A methionine on a helix of the target, a DUF4258 domain-containing protein from Mesotoga, lay at the centre of the modelled nanobody site, flanked by hydrophobic side chains and exposed loop backbone. All structures and effects on binding were computed, not measured, with designs compared by their predicted interfaces.

Target sequence: MMRELASTGLYLSDHVLRRMNQRGINKEDLIYALMNGAKKHISNAVHVFVGKKHVDREHGSLNGLRLVVVGNVVITAYKNKTARWNWS

Starting nanobody, numbered sequentially along the chain: EVQLVESGGGLVQAGESLRLSCAASGSISNIRAMGWYRQPPGKQREGVAAILSGGETLYAESVKGRFAISKANAKNTVYLQMNSLRPEDTAVYYCKVIVNMINYWGQGTQVTVSS

Predicted structure:
């Protein structure tokens, strides 16, 4: 079923949680992205991106973290090691 | 539209305390998180503390044990209690509130800690 991300009102399916685990992404990383990431609203989705300018010294490994939110649900989360994402 | 009103900054001596407040008003429907950031002179803005809608708190390592974030849900207000202040805490402090998935920022309040 769905699990709430730290009482934020955002929810994660078991599928997304498994893919996060496979990608080395934990729930604390998503909270960091929620707080510090750039957000782009596209139709009914919100794309969140954590870039170099959004990370401090202790969170440098989060550079490239991305998530997509539809309504109250995180539908994907991943890190992009090789491609650039345009967040204009 | 959401408006943020910050208060509580000022000039204090090292070791003293200050309490910052930030009240959100307007079209408040779904606050996911509230937090405080600061920009020291000549440096980039950095995270200080955050409180999630369900009450979980997060702190920068440099302020753990000295600062405490809290909120009053009925007032849509977030507070930052800053104890044992140091000269390096000198900065403009900004409130941030995430309503749904939109970032709202306060205008900032100056905190100056003299030695």
């Amino acid at each position: 079923m769905m699990r709430e991300l730290a009482s934020t009102g955002l929810y994660l399916s078991d599928h997304v949680l498994r893919r996060m685990n496979q990608r080395g992404i934990n729930k604390e990383d998503l909270i960091y992205a929620l707080m510090n990431g750039a957000k782009k609203h596209i139709s009914n989705a919100v794309h969140v991106f954590v870039g170099k300018k959004h990370v401090d010294r202790e969170h440098g490994s989060l550079n490239g973290l991305r998530l997509v939110v539809v309504g109250n649900v995180v539908i994907t989360a991943y890190k992009n090691k090789t491609a650039r994402w345009n967040w204009s | 539209e959401v408006q943020l009103v910050e208060s509580g900054g000022g000039l204090v001596q090292a070791g003293e305390s200050l309490r910052l407040s930030c009240a959100a008003s307007g079209s408040i429907s779904n606050i996911r998180a509230m937090g405080w950031y600061r920009q020291p002179p000549g440096k980039q803005r950095e995270g200080v503390a955050a409180i999630l809608s369900g009450g979980e708190t997060l702190y920068a390592e440099s302020v753990k044990g000295r600062f405490a974030i809290s909120k009053a849900n009925a007032k849509n207000t977030v507070y930052l209690q800053m104890n044992s202040l140091r000269p390096e805490d000198t900065a403009v402090y900004y409130c941030k509130v995430i309503v749904n998935m939109i970032n709202y920022w306060g205008q900032g309040t100056q905190v100056t800690v003299s030695s």

Initially, binder A33, A50 and I98 surrounded target M35, while binder Y37 and K96 hydrogen-bonded to its backbone. CDR2 met the target loop around S7, and CDR3 reached the target strands around K39.

## Variant 1: position 31

Replacing I with V at position 31 in CDR1 left the ranking essentially unchanged. Neither side chain made steady contact with the target, and the starting sequence remained the working design.

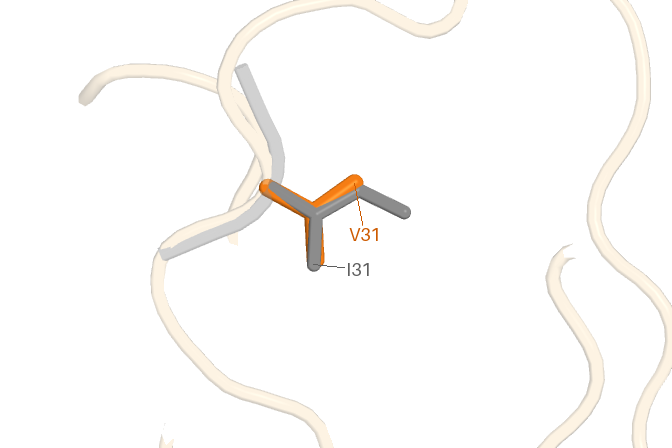
I (gray) to V (orange) at position 31, with no target residue (blue in close-ups) near enough to draw. In every panel, a dashed line is a polar contact in that particular model; the text goes by what most predictions agree on, which may be fewer bonds.

## Variant 2: position 34

M to A at position 34 in CDR1 gave a predicted gain and entered the working design. Both residues only grazed target M35, suggesting an indirect effect. Binder R32 now reached target L34, binder Y37 rather than A33 lay against target M35, and a hydrogen bond to target S7 passed from binder S53 to G55.

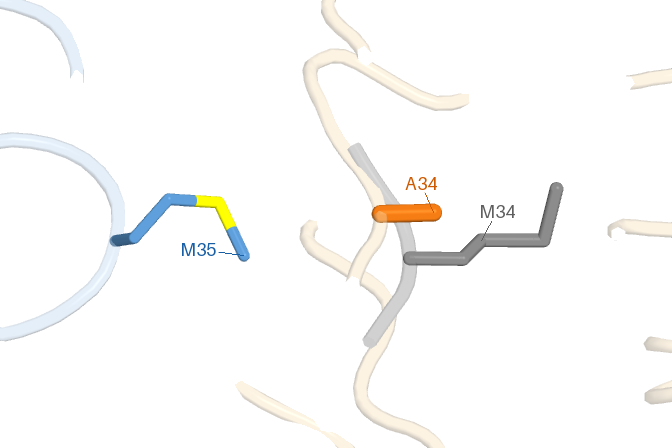
M to A at position 34, beside target M35.

## Variant 3: positions 32, 54, 56 and 102

R to E at position 32, G to Y at 54, E to D at 56 and I to H at 102 together ranked far lower. Binder E32 lacked arginine's contacts with target G9 and L34, while D56 kept a salt bridge to target K27 but left target S7 and T8. Binder Y54 exchanged a backbone hydrogen bond to target S7 for packing, and H102 stayed peripheral. No single cause was isolated.

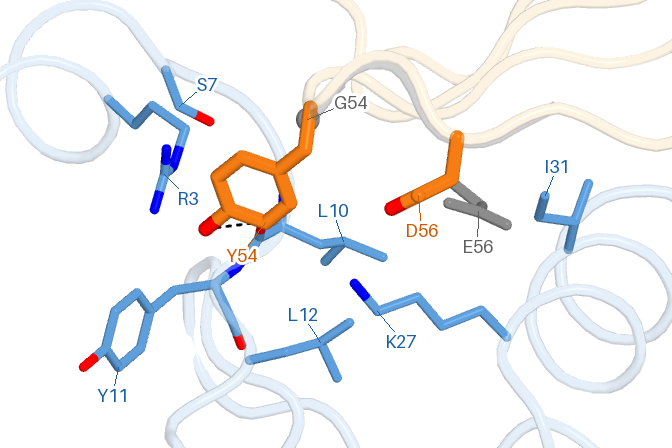
G to Y at position 54 and E to D at 56, with the old binder overlaid on the new pose near target S7 and K27.

## Variant 4: position 32

A large predicted loss followed R to A at position 32 in CDR1. Arginine had hydrogen-bonded to the backbone of target G9 and rested against target L10 and L34. Alanine, presumably too short, did neither.

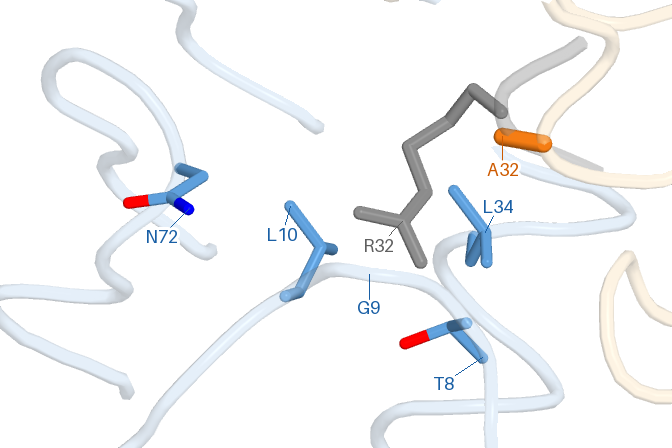
R to A at position 32, near target G9, L10 and L34.

## Variant 5: position 32

R to F at position 32 ranked lower. The ring preserved packing against target L10 and L34, which may explain why it cost less than alanine, but it could not hydrogen-bond to target G9.

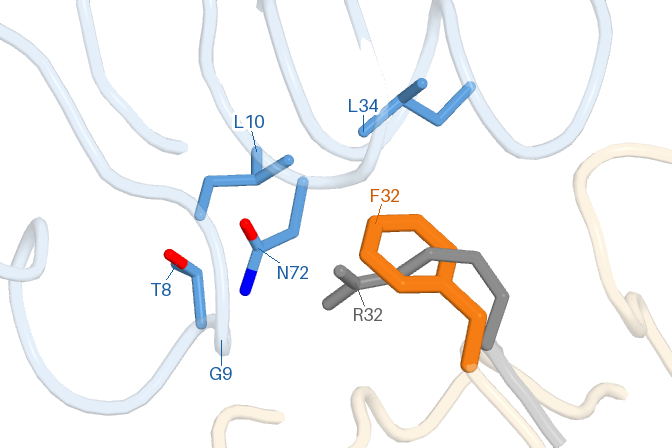
R to F at position 32, with target G9, L10 and L34.

## Variant 6: position 52

L to S at position 52 in CDR2 produced a large predicted loss. Leucine had covered target T8, I31 and L34, of which serine retained only I31. A new hydrogen bond to the backbone of target A6 apparently could not offset the lost hydrophobic contact.

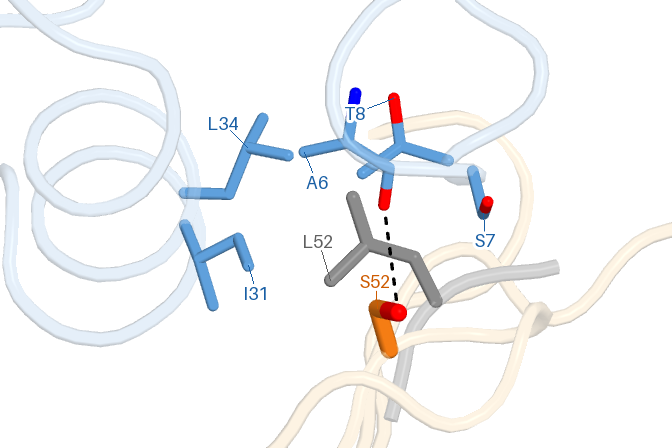
L to S at position 52, among target A6, T8, I31 and L34.

## Variant 7: position 58

L to Y at position 58 in CDR2 was roughly neutral and was not kept. Tyrosine still met target I31 but no longer E28, and contacts gained and lost elsewhere may have balanced out.

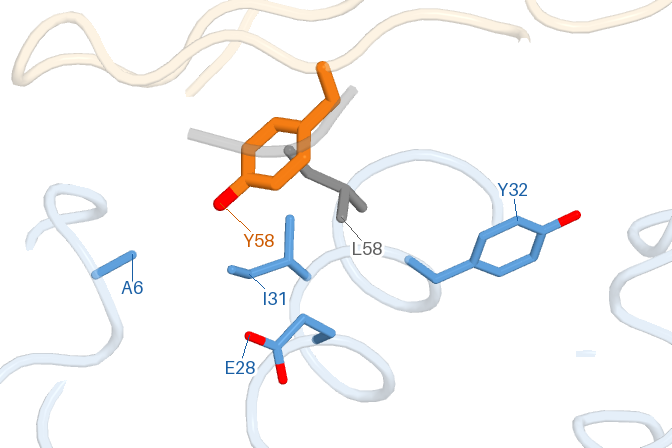
L to Y at position 58, near target E28 and I31.

## Variant 8: position 53

The ranking held level with S to R at position 53 in CDR2, so serine stayed. It had only skirted the target loop, whereas arginine contacted target T8 and formed a salt bridge with target E4. Losses elsewhere, including binder R32 against target L34, perhaps cancelled the benefit.

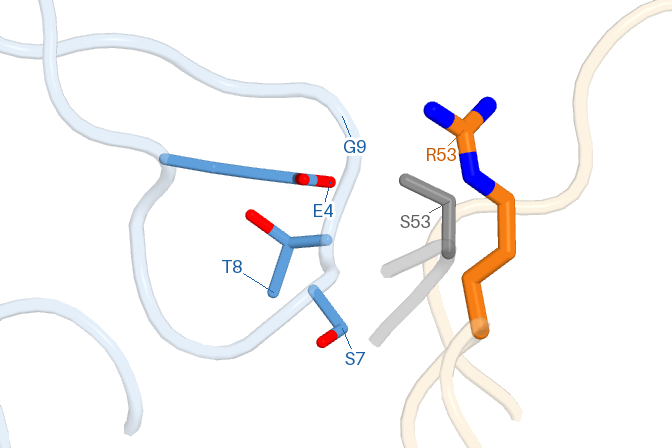
S to R at position 53, with target E4 and T8.

## Variant 9: position 34

A to S at position 34 ranked lower. Both residues were at the fringe of target M35, and the unchanged contacts offered no explanation.

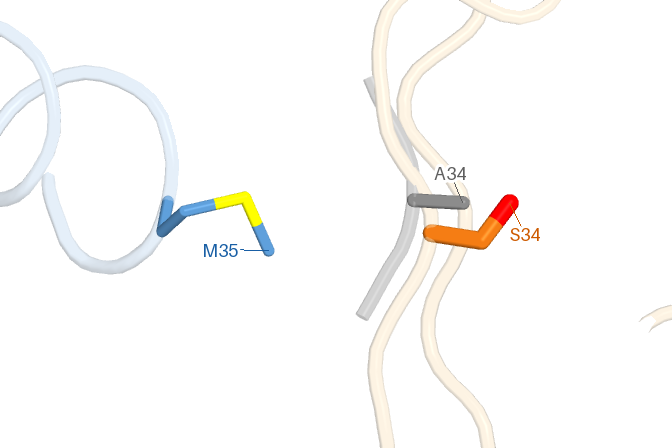
A to S at position 34, beside target M35.

## Variant 10: position 56

E to T at position 56 in CDR2 brought a predicted loss. Threonine added hydrogen bonds to the backbone of target A6 and S7 but gave up the salt bridge to target K27, suggesting that the charge mattered. Binder G54 also lost its bond to target S7.

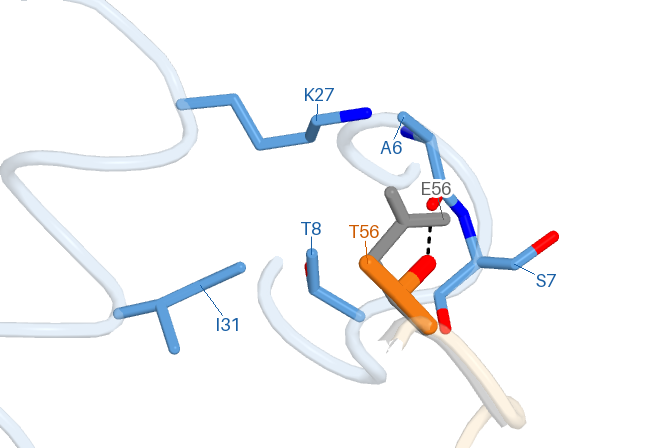
E to T at position 56, near target A6, S7 and K27.

## Variant 11: position 32

With R to N at position 32, the design ranked far lower. The shorter asparagine merely brushed target T8 and L10, and losing arginine's packing and its hydrogen bond to target G9 was the likely cost.

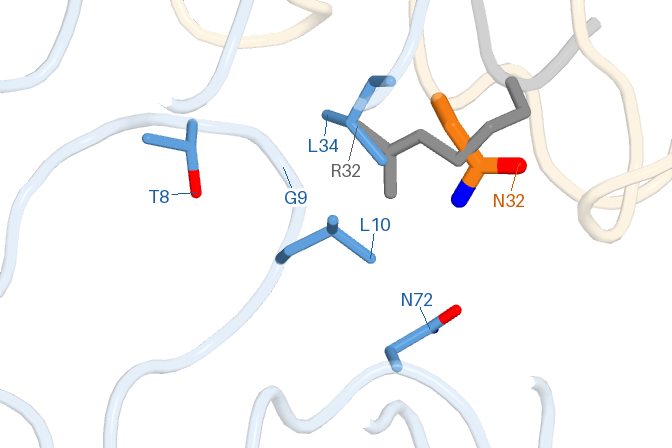
R to N at position 32, with target T8, G9, L10 and L34.

## Variant 12: position 53

S to T at position 53 registered a predicted loss. Threonine packed against target T8, which serine had hardly reached, but binder G55 and E56 lost their backbone bonds to target S7. The neutral variant 7 lost those too, so the cause remained unclear.

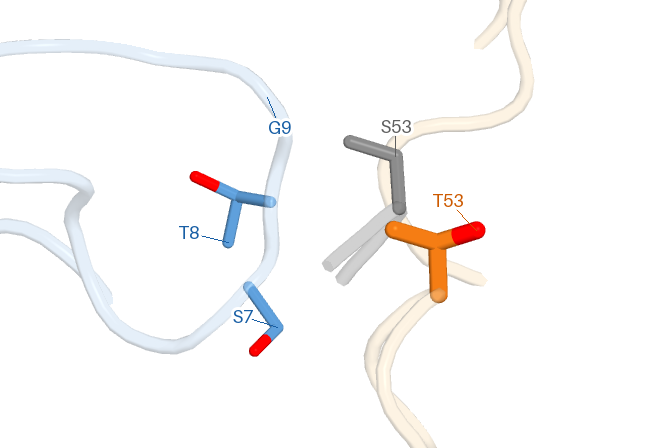
S to T at position 53, beside target S7, T8 and G9.

## Variant 13: positions 28, 32, 101 and 103

Combining I to L at position 28, R to N at 32, M to L at 101 and N to D at 103 ranked higher, and this variant succeeded variant 2 as the working design.

In CDR3, L101 kept methionine's contacts with target K39 and V46, traded target L34 for L10 and V69, and hydrogen-bonded through its backbone to target H41. Binder D103 turned a hydrogen bond with target K39 into a salt bridge. In CDR1, L28 made no steady contact, while N32 left target G9 and L10, bonded to the backbone of target T8 and retained target L34. Because asparagine alone had fared badly, the hydrophobic fit and charge pairing in CDR3 plausibly compensated, although neither was tested separately.

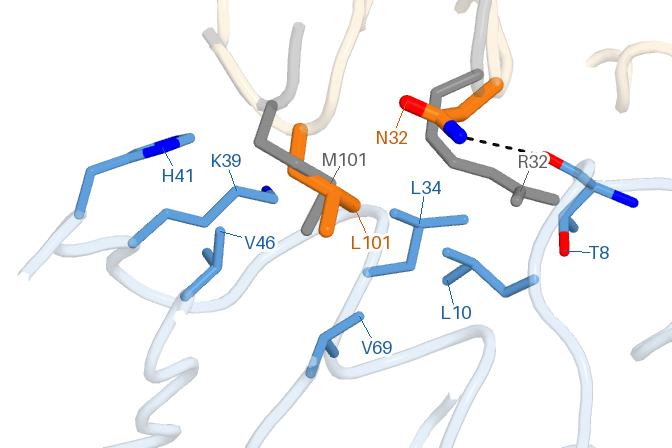
M to L at position 101 and R to N at 32, with target T8, L10, L34, K39, H41, V46 and V69.

## Variant 14: positions 34, 53, 54 and 101

A to L at position 34, S to H at 53, G to Y at 54 and L to I at 101 jointly caused a large predicted loss. Binder H53 and Y54 added contacts with the target loop, but binder L34 had no steady partner. Binder I101 preserved leucine's packing without the bond to target H41, and binder A50 parted from target M35. The added bulk may have unseated the interface.

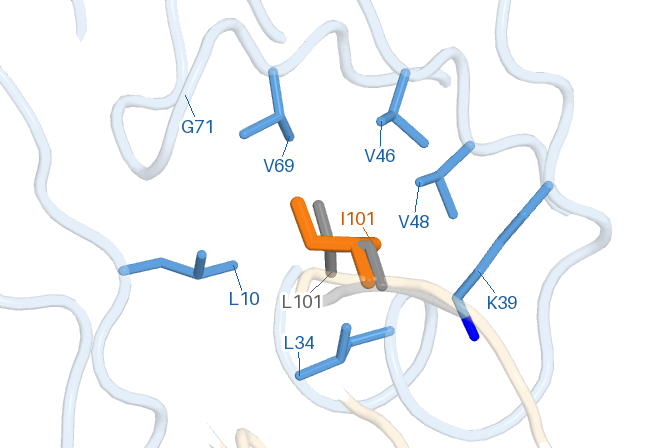
L to I at position 101, among target L10, K39, V46 and V69.

## Variant 15: position 50

A to L at position 50 in CDR2 ranked lower. Both side chains lay against target M35, so crowding was possible, though the contacts did not establish it.

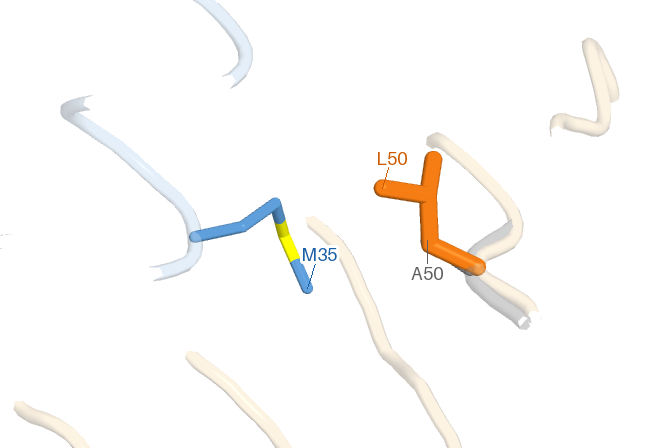
A to L at position 50, beside target M35.

## Variant 16: positions 32, 54, 58 and 102

The set of N to D at position 32, G to P at 54, L to M at 58 and I to Q at 102 ranked far lower. Binder D32 lost the hydrogen bond to target T8, and P54, which has no backbone NH, lost the one to target S7. Binder Q102 loosened from target H41, while M58 gained contact with target I31. Any of these replacements could have contributed.

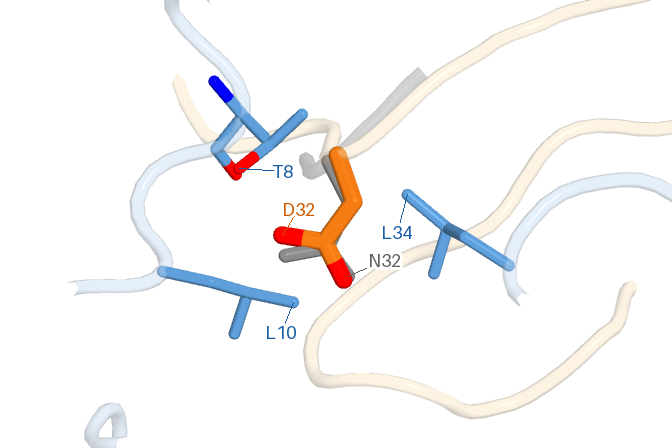
N to D at position 32, near target T8, L10 and L34.

## Variant 17: position 96

K to F at position 96 in CDR3 led to a large predicted loss. Phenylalanine packed against target M35 and removed a positive charge close to target K39, but lacked lysine's hydrogen bond to the M35 backbone. That bond apparently outweighed any repulsion.

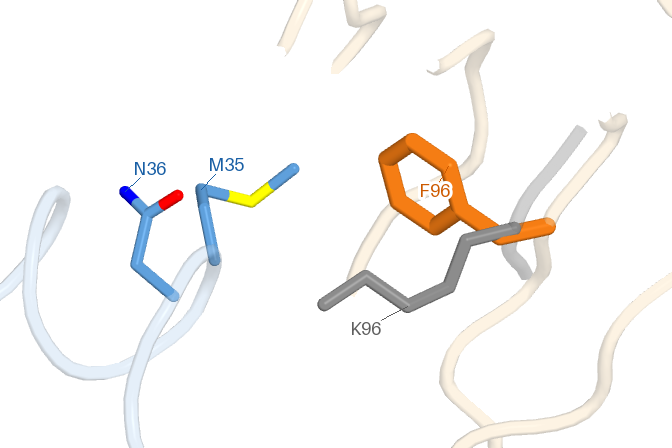
K to F at position 96, with target M35 and N36.

## Final design and target preferences

Variant 13 was the best overall and ranked far higher than the start, with a confidently predicted interface. It carried L28, N32, A34, L101 and D103.

Final sequence: EVQLVESGGGLVQAGESLRLSCAASGSLSNINAAGWYRQPPGKQREGVAAILSGGETLYAESVKGRFAISKANAKNTVYLQMNSLRPEDTAVYYCKVIVNLIDYWGQGTQVTVSS

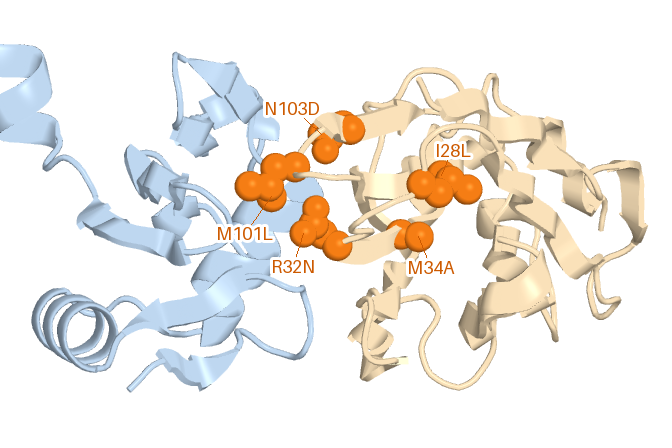
The final complex, with the target pale blue, the binder pale orange and side chains that differ from the start as orange spheres.

The predictions favored enclosing target M35 with small binder residues at 33 and 50 and a hydrophobic I98, while binder Y37 and K96 donated hydrogen bonds to its backbone. Alanine was the best residue tried at binder position 34. Along the target loop, they favored binder leucine at 52, glutamate at 56 and, on evidence from combined replacements only, glycine at 54. Arginine led the single replacements compared at 32, although asparagine served in the final combination, where binder L101 met the hydrophobic strand surface and D103 paired with target K39.

The predictions argued against shortening binder residue 32 on its own, enlarging A50, placing serine at 34 or 52 or threonine at 53 or 56, and trading the K96 hydrogen bond for aromatic packing.